# Side-chain swaps in an antibody Fv against a GIY-YIG domain protein

The target was a bacterial GIY-YIG domain-containing protein: MRHSYVYILINETNTVLYIGVTNNLIKRIYQHKMKLASGFTSKYNVNKLIYYEIYEDITEAIKREKQLKGGSRKKKIDLIIKSNPNFTDLYQEIASS

The starting Fv, with heavy (HC) and light (LC) chains each numbered sequentially, was: VH: QVQLVQSGAEVKKPGASVKVSCKASGYIIANYLMNWMRQAPGQGLEWMGWILQNEDLIKYADKFQGRVTFTLDTSISTAYMELSRLRSDDTAVYYCARLADGTTAFGYWGQGTLVTVSS VL: DVVMTQSPLSLPVTLGQPASISCRSSQSVVNINGNTNLHWYLQKPGQSPQLLIYKVSNRVSGVPDRFSGSGSGTDFTLKISRVEAEDVGVYYCMQFTDGTFTFGQGTKLEIK

Modelled complex:
Amino acid sequence: MRHSYVYILINETNTVLYIGVTNNLIKRIYQHKMKLASGFTSKYNVNKLIYYEIYEDITEAIKREKQLKGGSRKKKIDLIIKSNPNFTDLYQEIASS
Amino acid sequence: QVQLVQSGAEVKKPGASVKVSCKASGYIIANYLMNWMRQAPGQGLEWMGWILQNEDLIKYADKFQGRVTFTLDTSISTAYMELSRLRSDDTAVYYCARLADGTTAFGYWGQGTLVTVSS
Amino acid sequence: DVVMTQSPLSLPVTLGQPASISCRSSQSVVNINGNTNLHWYLQKPGQSPQLLIYKVSNRVSGVPDRFSGSGSGTDFTLKISRVEAEDVGVYYCMQFTDGTFTFGQGTKLEIK
């Protein structure tokens, strides 16, 4: 069974957020880091993975993505800090497992 | 080199307020949580909360909600903790601290500020 | 709220002998991505706390290898294989979950 992921990227200064959904988190984050995934994240250098959620159902992941996009920046930051208060790039962790 | 340098010791009467400063150097203060802890004489460490960037990104520990205020002045790389309506049991050493890179552990600590509350 | 319980609270040790400090949490401190955010600090007399071990078992650079951490779930241990005079102080475990930090009560290590 293939999982679906909702994820949040941030830039180096922790000021610009991007929210996306994918069925292959490792590949999608690699694409962002190589500037192959999105014009927005390429233009603003938004490629540090700081948060993700795992879903078995893509429909639920898309619903969550929309919910997060509709929330305030404060709500997104509060969510991230609960698990990743140092804004550590999680890519190495997921790529090595 | 990351350094946190706190303001000097203070003596206060019950009912007053105290404002402790923590000046950061070696990094951009707004990019990291600034945490505050305290330690009453002969007692353990107690987390008070954190601030990131501004007043909208603050977490206070429940015990201190309503009496403590964190502020940040990024132009001088300084964080502030103000505790109001002081009581004698607020006598403690107050610390600021920042997380070590890539961890949720406090890797950098200020030298501590003794606040004595006595009549 | 997560409660961190250390034992013993007072630990007199003969110089050169091993020491062991227990830290137990009231609930799991494993976060959603599988990390166990359990850390150990030493506060030497008259000093600020200093980080010894992060994420259960990782020594901070410069910490002697006689210090080791272990455990999982809710039960964690800090061991000192041979206590030296410079190890005197109060040891704290600390956890991070859900945006909050919680310290244990502290264990005072003394040379007897």

All structures and binding outcomes here were predicted by computation, not measured.

## Design 1: HC Thr104→Met

Applied to the starting Fv, the first template, HC Thr104→Met was predicted to be highly detrimental to binding. In CDR-H3, threonine had rested against target Pro85; with methionine, the complex could not be modelled reliably. The longer side chain may not have fitted.

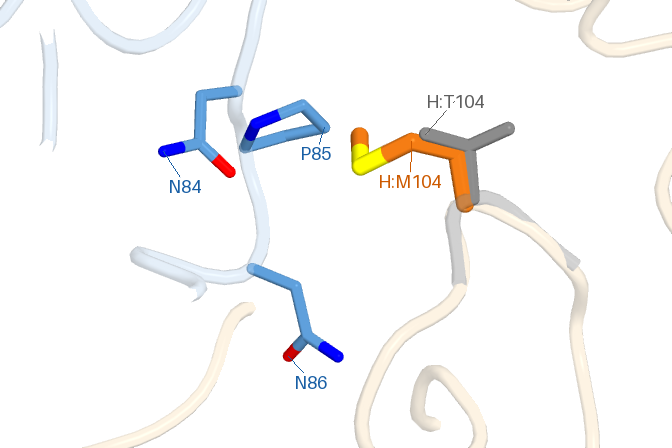
HC Thr104→Met overlaid on the earlier pose, with the old side chain gray, the new one orange, and target Asn84, Pro85 and Asn86 blue. In every panel, a dashed line is a polar contact in that particular model; the text follows the consensus of the predictions, so the two can differ.

## Design 2: HC Leu33→Asn

The computed outcome for HC Leu33→Asn, against the unchanged template, was a large loss. This CDR-H1 leucine had touched target Ile81 and Pro85, and the variant found no dependable binding orientation. A polar amide probably suited that nonpolar patch poorly.

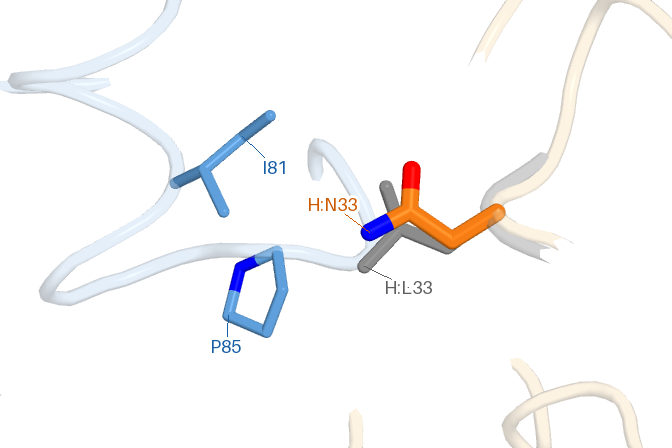
HC Leu33→Asn overlaid on the earlier pose, beside target Ile81 and Pro85.

## Design 3: LC Phe96→Ser

After LC Phe96→Ser, predicted affinity fell far below the template's. The CDR-L3 ring had lain against target Lys82 and Pro85, and without it the Fv's placement became uncertain. Serine presumably could not replace that broad hydrophobic surface.

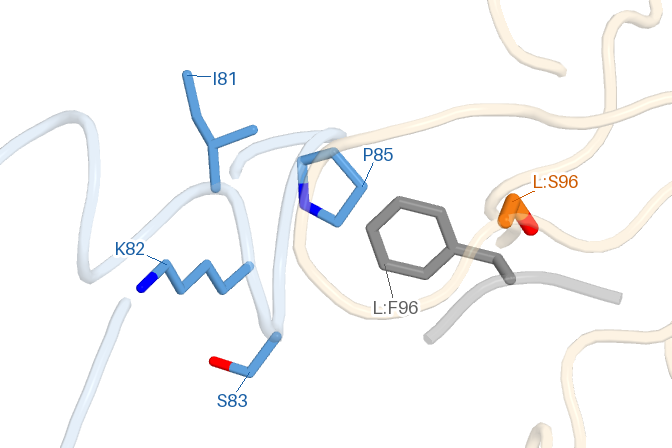
LC Phe96→Ser beside target Ile81, Lys82, Ser83 and Pro85.

## Design 4: HC Glu55→Trp

HC Glu55→Trp was predicted to benefit binding greatly. The CDR-H2 glutamate had made no consistent contact, whereas tryptophan hydrogen-bonded to the target's Asn14 backbone and nestled against its Thr15, Leu17, Arg73 and Ile77. Covering this partly nonpolar surface likely drove the gain, though contacts also shifted elsewhere, including a new hydrogen bond from LC Asn33 to the target's Tyr52 backbone. This design became the template.

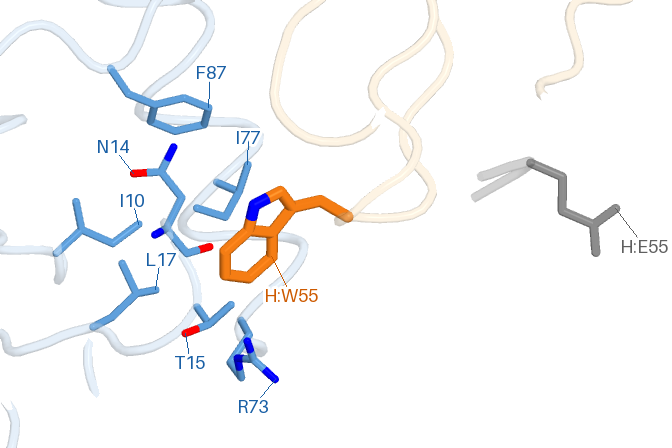
HC Glu55→Trp, with the old binder overlaid on the new pose, among target Asn14, Thr15, Leu17, Arg73 and Ile77.

## Design 5: LC Asn31→Asp

The modelled outcome for LC Asn31→Asp was a wash, so the template stayed. In CDR-L1, asparagine had touched target Ser83 and hydrogen-bonded to its backbone; aspartate only grazed it. LC Asn33 also lost its bond to target Tyr52, suggesting that neither bond was decisive here.

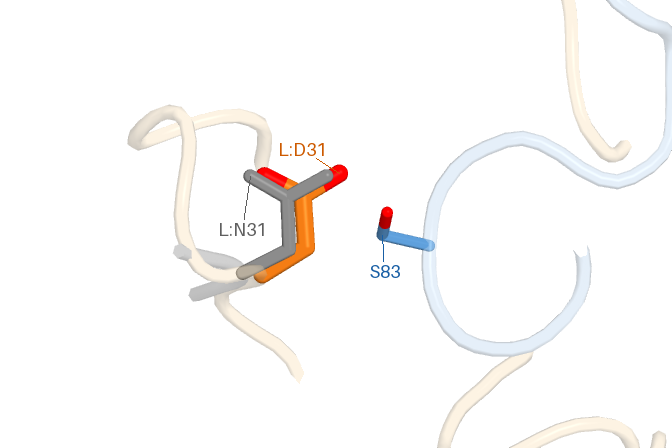
LC Asn31→Asp beside target Ser83.

## Design 6: LC Ile32→Asn

After LC Ile32→Asn, the binder was expected to lose affinity relative to the template. Isoleucine had only brushed target Tyr51, Glu53 and Ser83, and asparagine held no lasting contact. Its neighbours LC Asn31 and Asn33 lost contacts too, so isoleucine may have helped position the loop.

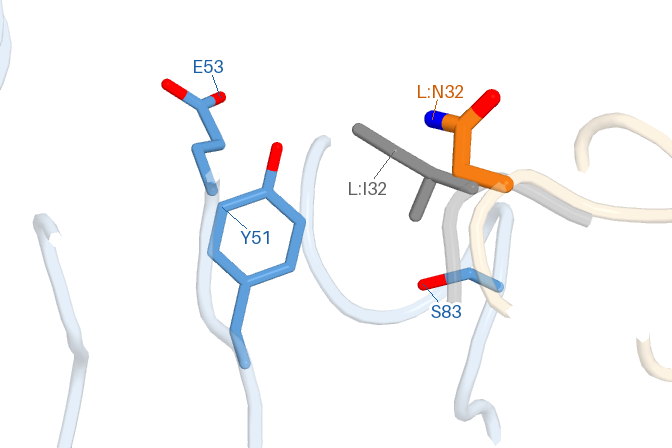
LC Ile32→Asn near target Tyr51, Glu53 and Ser83.

## Design 7: LC Asn33→Tyr

Applied to the template, LC Asn33→Tyr was predicted to be beneficial for binding. Tyrosine kept both the packing against target Tyr52 and the hydrogen bond to its backbone, and also reached target Leu90. The added nonpolar contact plausibly helped, although other contacts came and went. The swap was carried forward.

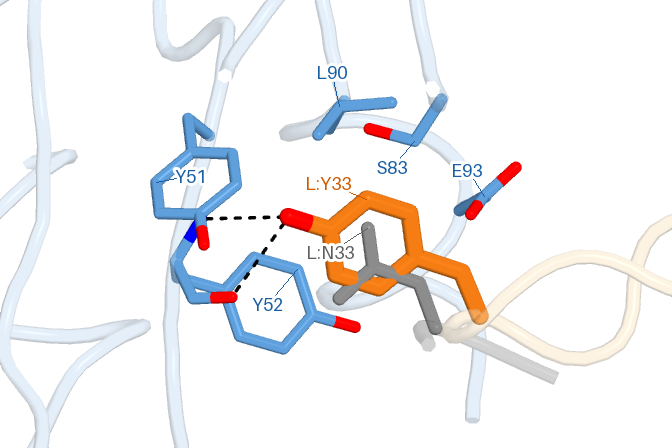
LC Asn33→Tyr with target Tyr52, Leu90 and Glu93.

## Design 8: HC Asn31→Ser

The computed outcome for HC Asn31→Ser was a gain, and the swap joined the template. At this CDR-H1 position, both residues hydrogen-bonded to the target's Thr13 backbone and, through their own backbone, to target Asn14. HC Asp56 lost a backbone bond to target Lys74, so the contacts did not explain the improvement.

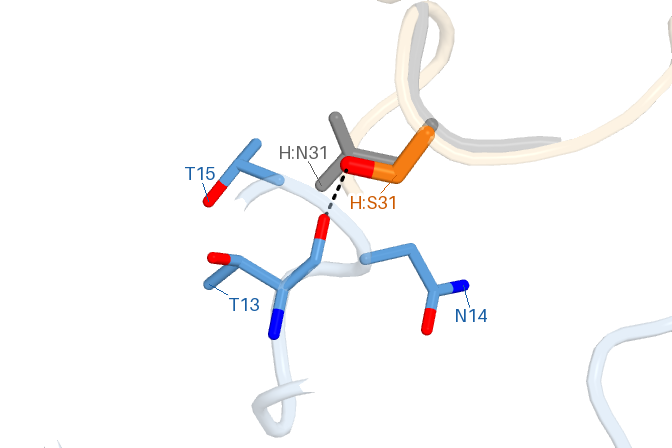
HC Asn31→Ser beside target Thr13, Asn14 and Thr15.

## Design 9: HC Tyr32→Asn

After HC Tyr32→Asn, predicted affinity dropped below the template's. Tyrosine had skimmed target Asn14 and Asn86, and asparagine skimmed only Asn86. Next door, HC Ser31 lost its bond to target Thr13, hinting that the ring had supported the local loop shape.

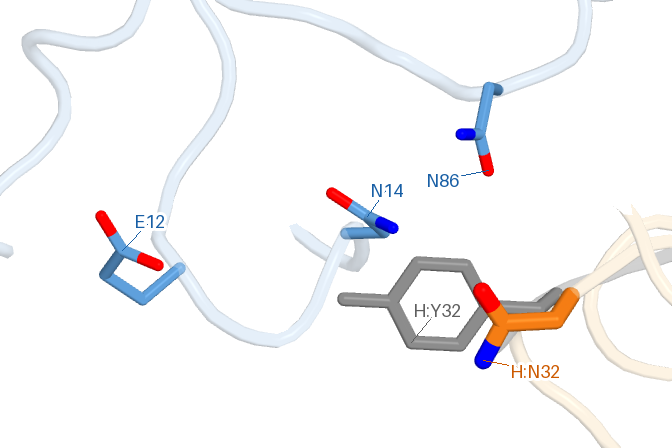
HC Tyr32→Asn near target Glu12, Asn14 and Asn86.

## Design 10: LC Tyr33→Val

LC Tyr33→Val was predicted to be detrimental to binding. Valine made only glancing contact with target Tyr52 and Glu93, giving up the hydrogen bond and the reach to target Leu90. Hydrophobicity alone seemed insufficient: valine is short and, unlike asparagine or tyrosine, has no polar side-chain group.

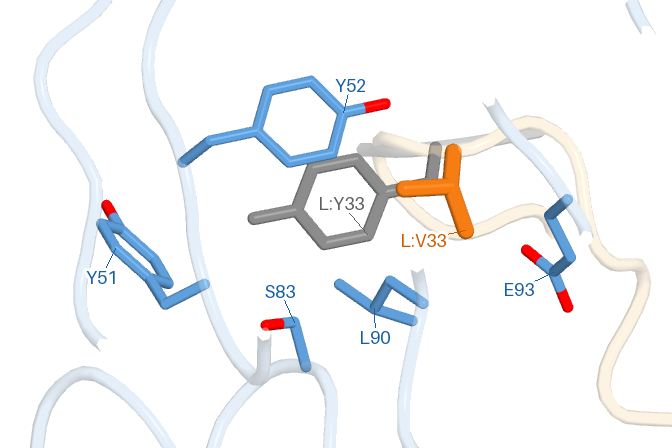
LC Tyr33→Val with target Tyr52, Leu90 and Glu93.

## Design 11: LC Asp98→Gln

For LC Asp98→Gln, the modelled outcome was a draw with the template, and aspartate stayed. A main-chain hydrogen bond between this CDR-L3 residue and target Lys82 gave way to packing against the same lysine. The negative charge appeared dispensable.

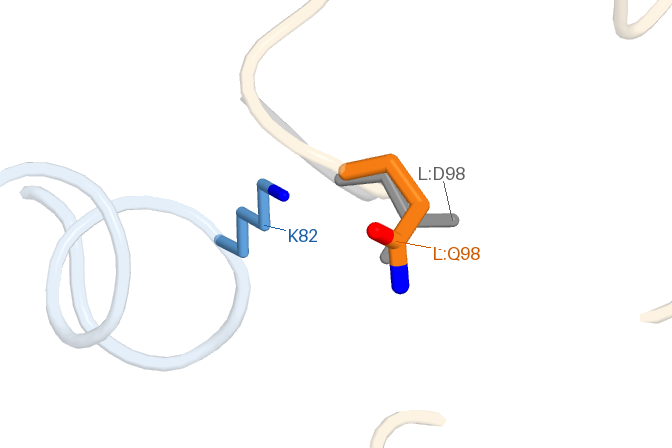
LC Asp98→Gln beside target Lys82.

## Design 12: HC Trp55→Ile

After HC Trp55→Ile, the binder showed a large loss in predicted affinity. Tryptophan had spanned target Asn14, Thr15, Leu17, Arg73 and Ile77, but isoleucine met only Ile77. A branched aliphatic group apparently could not stand in for the flat ring.

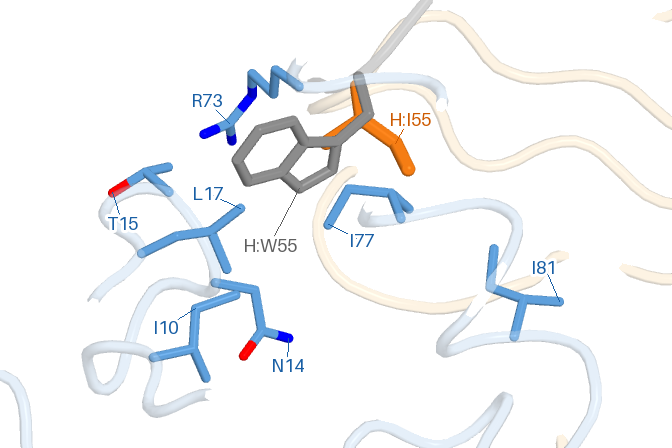
HC Trp55→Ile among target Asn14, Thr15, Leu17, Arg73 and Ile77.

## Design 13: HC Asp56→Thr

HC Asp56→Thr was predicted to be neutral for binding and was not kept. Aspartate had leaned on target Lys74, which threonine scarcely reached. Despite the opposite charges of aspartate and lysine, that pairing seemed to contribute little.

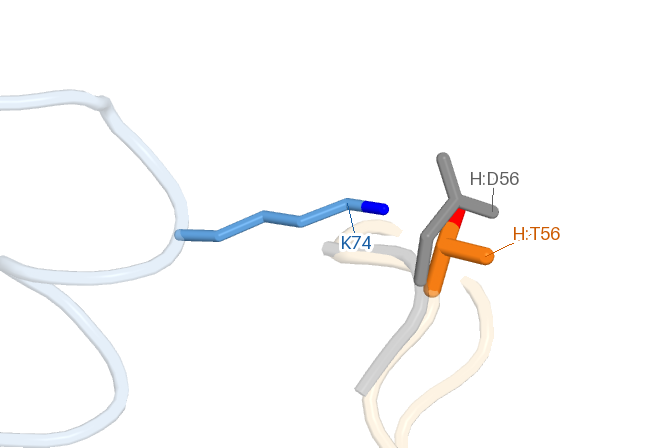
HC Asp56→Thr beside target Lys74.

## Design 14: HC Ser31→Tyr

The computed outcome for HC Ser31→Tyr, compared with the template, was a loss. Tyrosine lay against target Thr13 and Thr15 but forfeited serine's hydrogen bonds to target Thr13 and Asn14. Its bulk may have prevented the close approach that serine and asparagine both allowed.

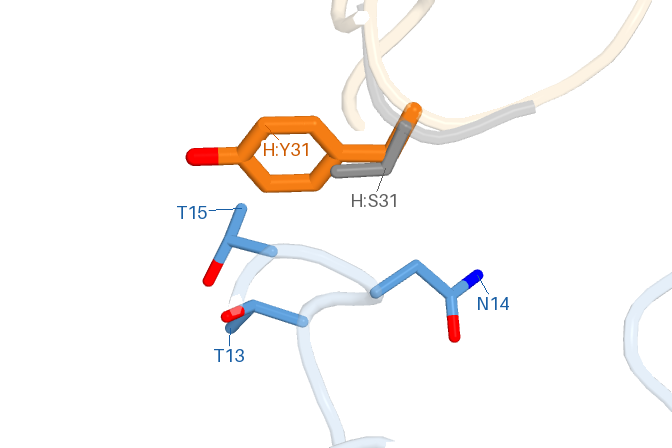
HC Ser31→Tyr beside target Thr13, Asn14 and Thr15.

## Design 15: HC Trp55→Phe

After HC Trp55→Phe, predicted affinity was about level with the template, which kept tryptophan. Phenylalanine retained contact with target Asn14, Arg73 and Ile77, but not Thr15 or Leu17. Its ring could not hydrogen-bond to the target's Asn14 backbone, though HC Asn54 now did. An aromatic face therefore seemed more important than tryptophan's own bond.

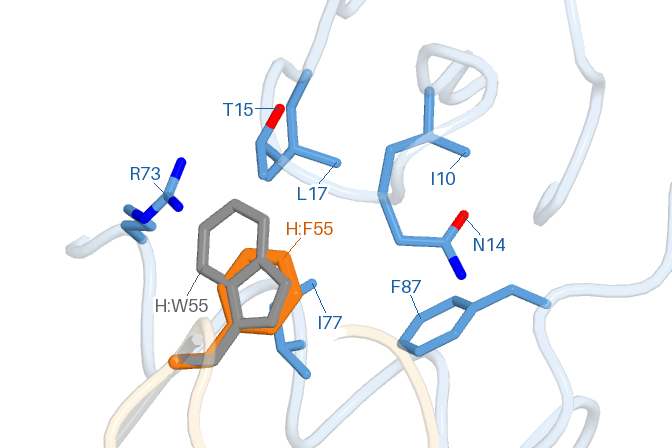
HC Trp55→Phe among target Asn14, Thr15, Leu17, Arg73 and Ile77.

## Design 16: HC Trp55→Ala

Applied to the template, HC Trp55→Ala was predicted to be detrimental to binding. Of tryptophan's target partners, alanine kept only Ile77, again suggesting a need for a ring. Isoleucine had kept the same contact yet fared worse, a difference the contacts left unexplained.

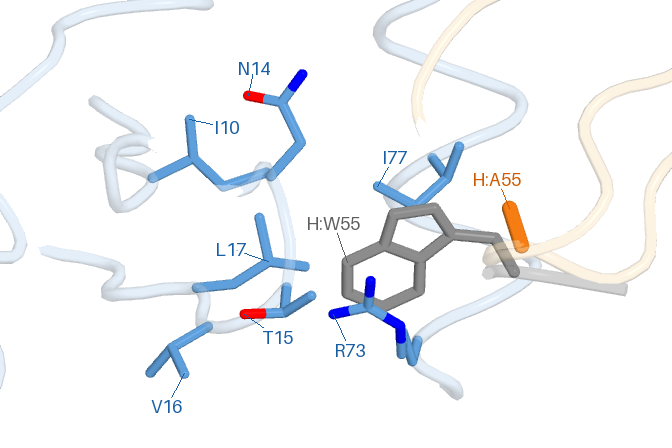
HC Trp55→Ala among target Asn14, Thr15, Leu17, Arg73 and Ile77.

## The best design and what the target wanted

Design 8 was the best overall, combining HC Glu55→Trp, LC Asn33→Tyr and HC Asn31→Ser. It was predicted to bind far better than the start, with a confidently modelled interface.

Its sequence was: VH: QVQLVQSGAEVKKPGASVKVSCKASGYIIASYLMNWMRQAPGQGLEWMGWILQNWDLIKYADKFQGRVTFTLDTSISTAYMELSRLRSDDTAVYYCARLADGTTAFGYWGQGTLVTVSS VL: DVVMTQSPLSLPVTLGQPASISCRSSQSVVNIYGNTNLHWYLQKPGQSPQLLIYKVSNRVSGVPDRFSGSGSGTDFTLKISRVEAEDVGVYYCMQFTDGTFTFGQGTKLEIK

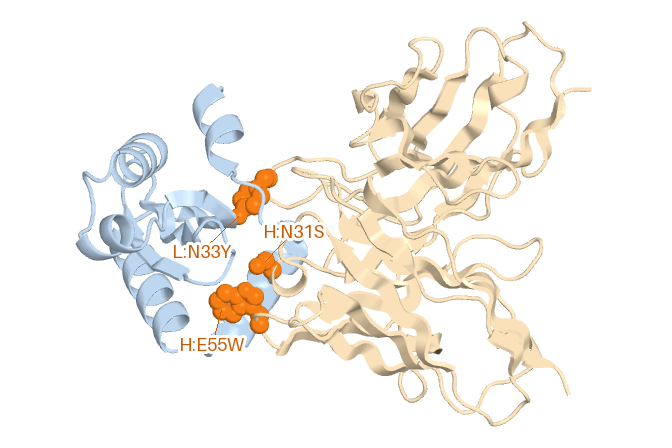
The final complex, with the target pale blue, the binder pale orange and the side chains that differ from the start as orange spheres.

The predictions favored an aromatic ring at HC 55, either tryptophan or phenylalanine, against target Asn14, Arg73 and Ile77. At LC 33 they favored tyrosine, which could both bond to the target's Tyr52 backbone and reach its Leu90. At HC 31, beside target Thr13 and Asn14, small, polar serine did best.

Around target Pro85, they favored keeping HC Thr104, HC Leu33 and LC Phe96, although only one replacement was tried for each. LC Ile32 and HC Tyr32 were also preferred to asparagine despite their light contacts, while LC 31, LC 98 and HC 56 each tolerated a change in charge.

The swaps to avoid, by these predictions, were those that removed the ring at HC 55 or LC 33, put a bulky ring at HC 31, lengthened HC 104, or made HC 33 or LC 96 small and polar.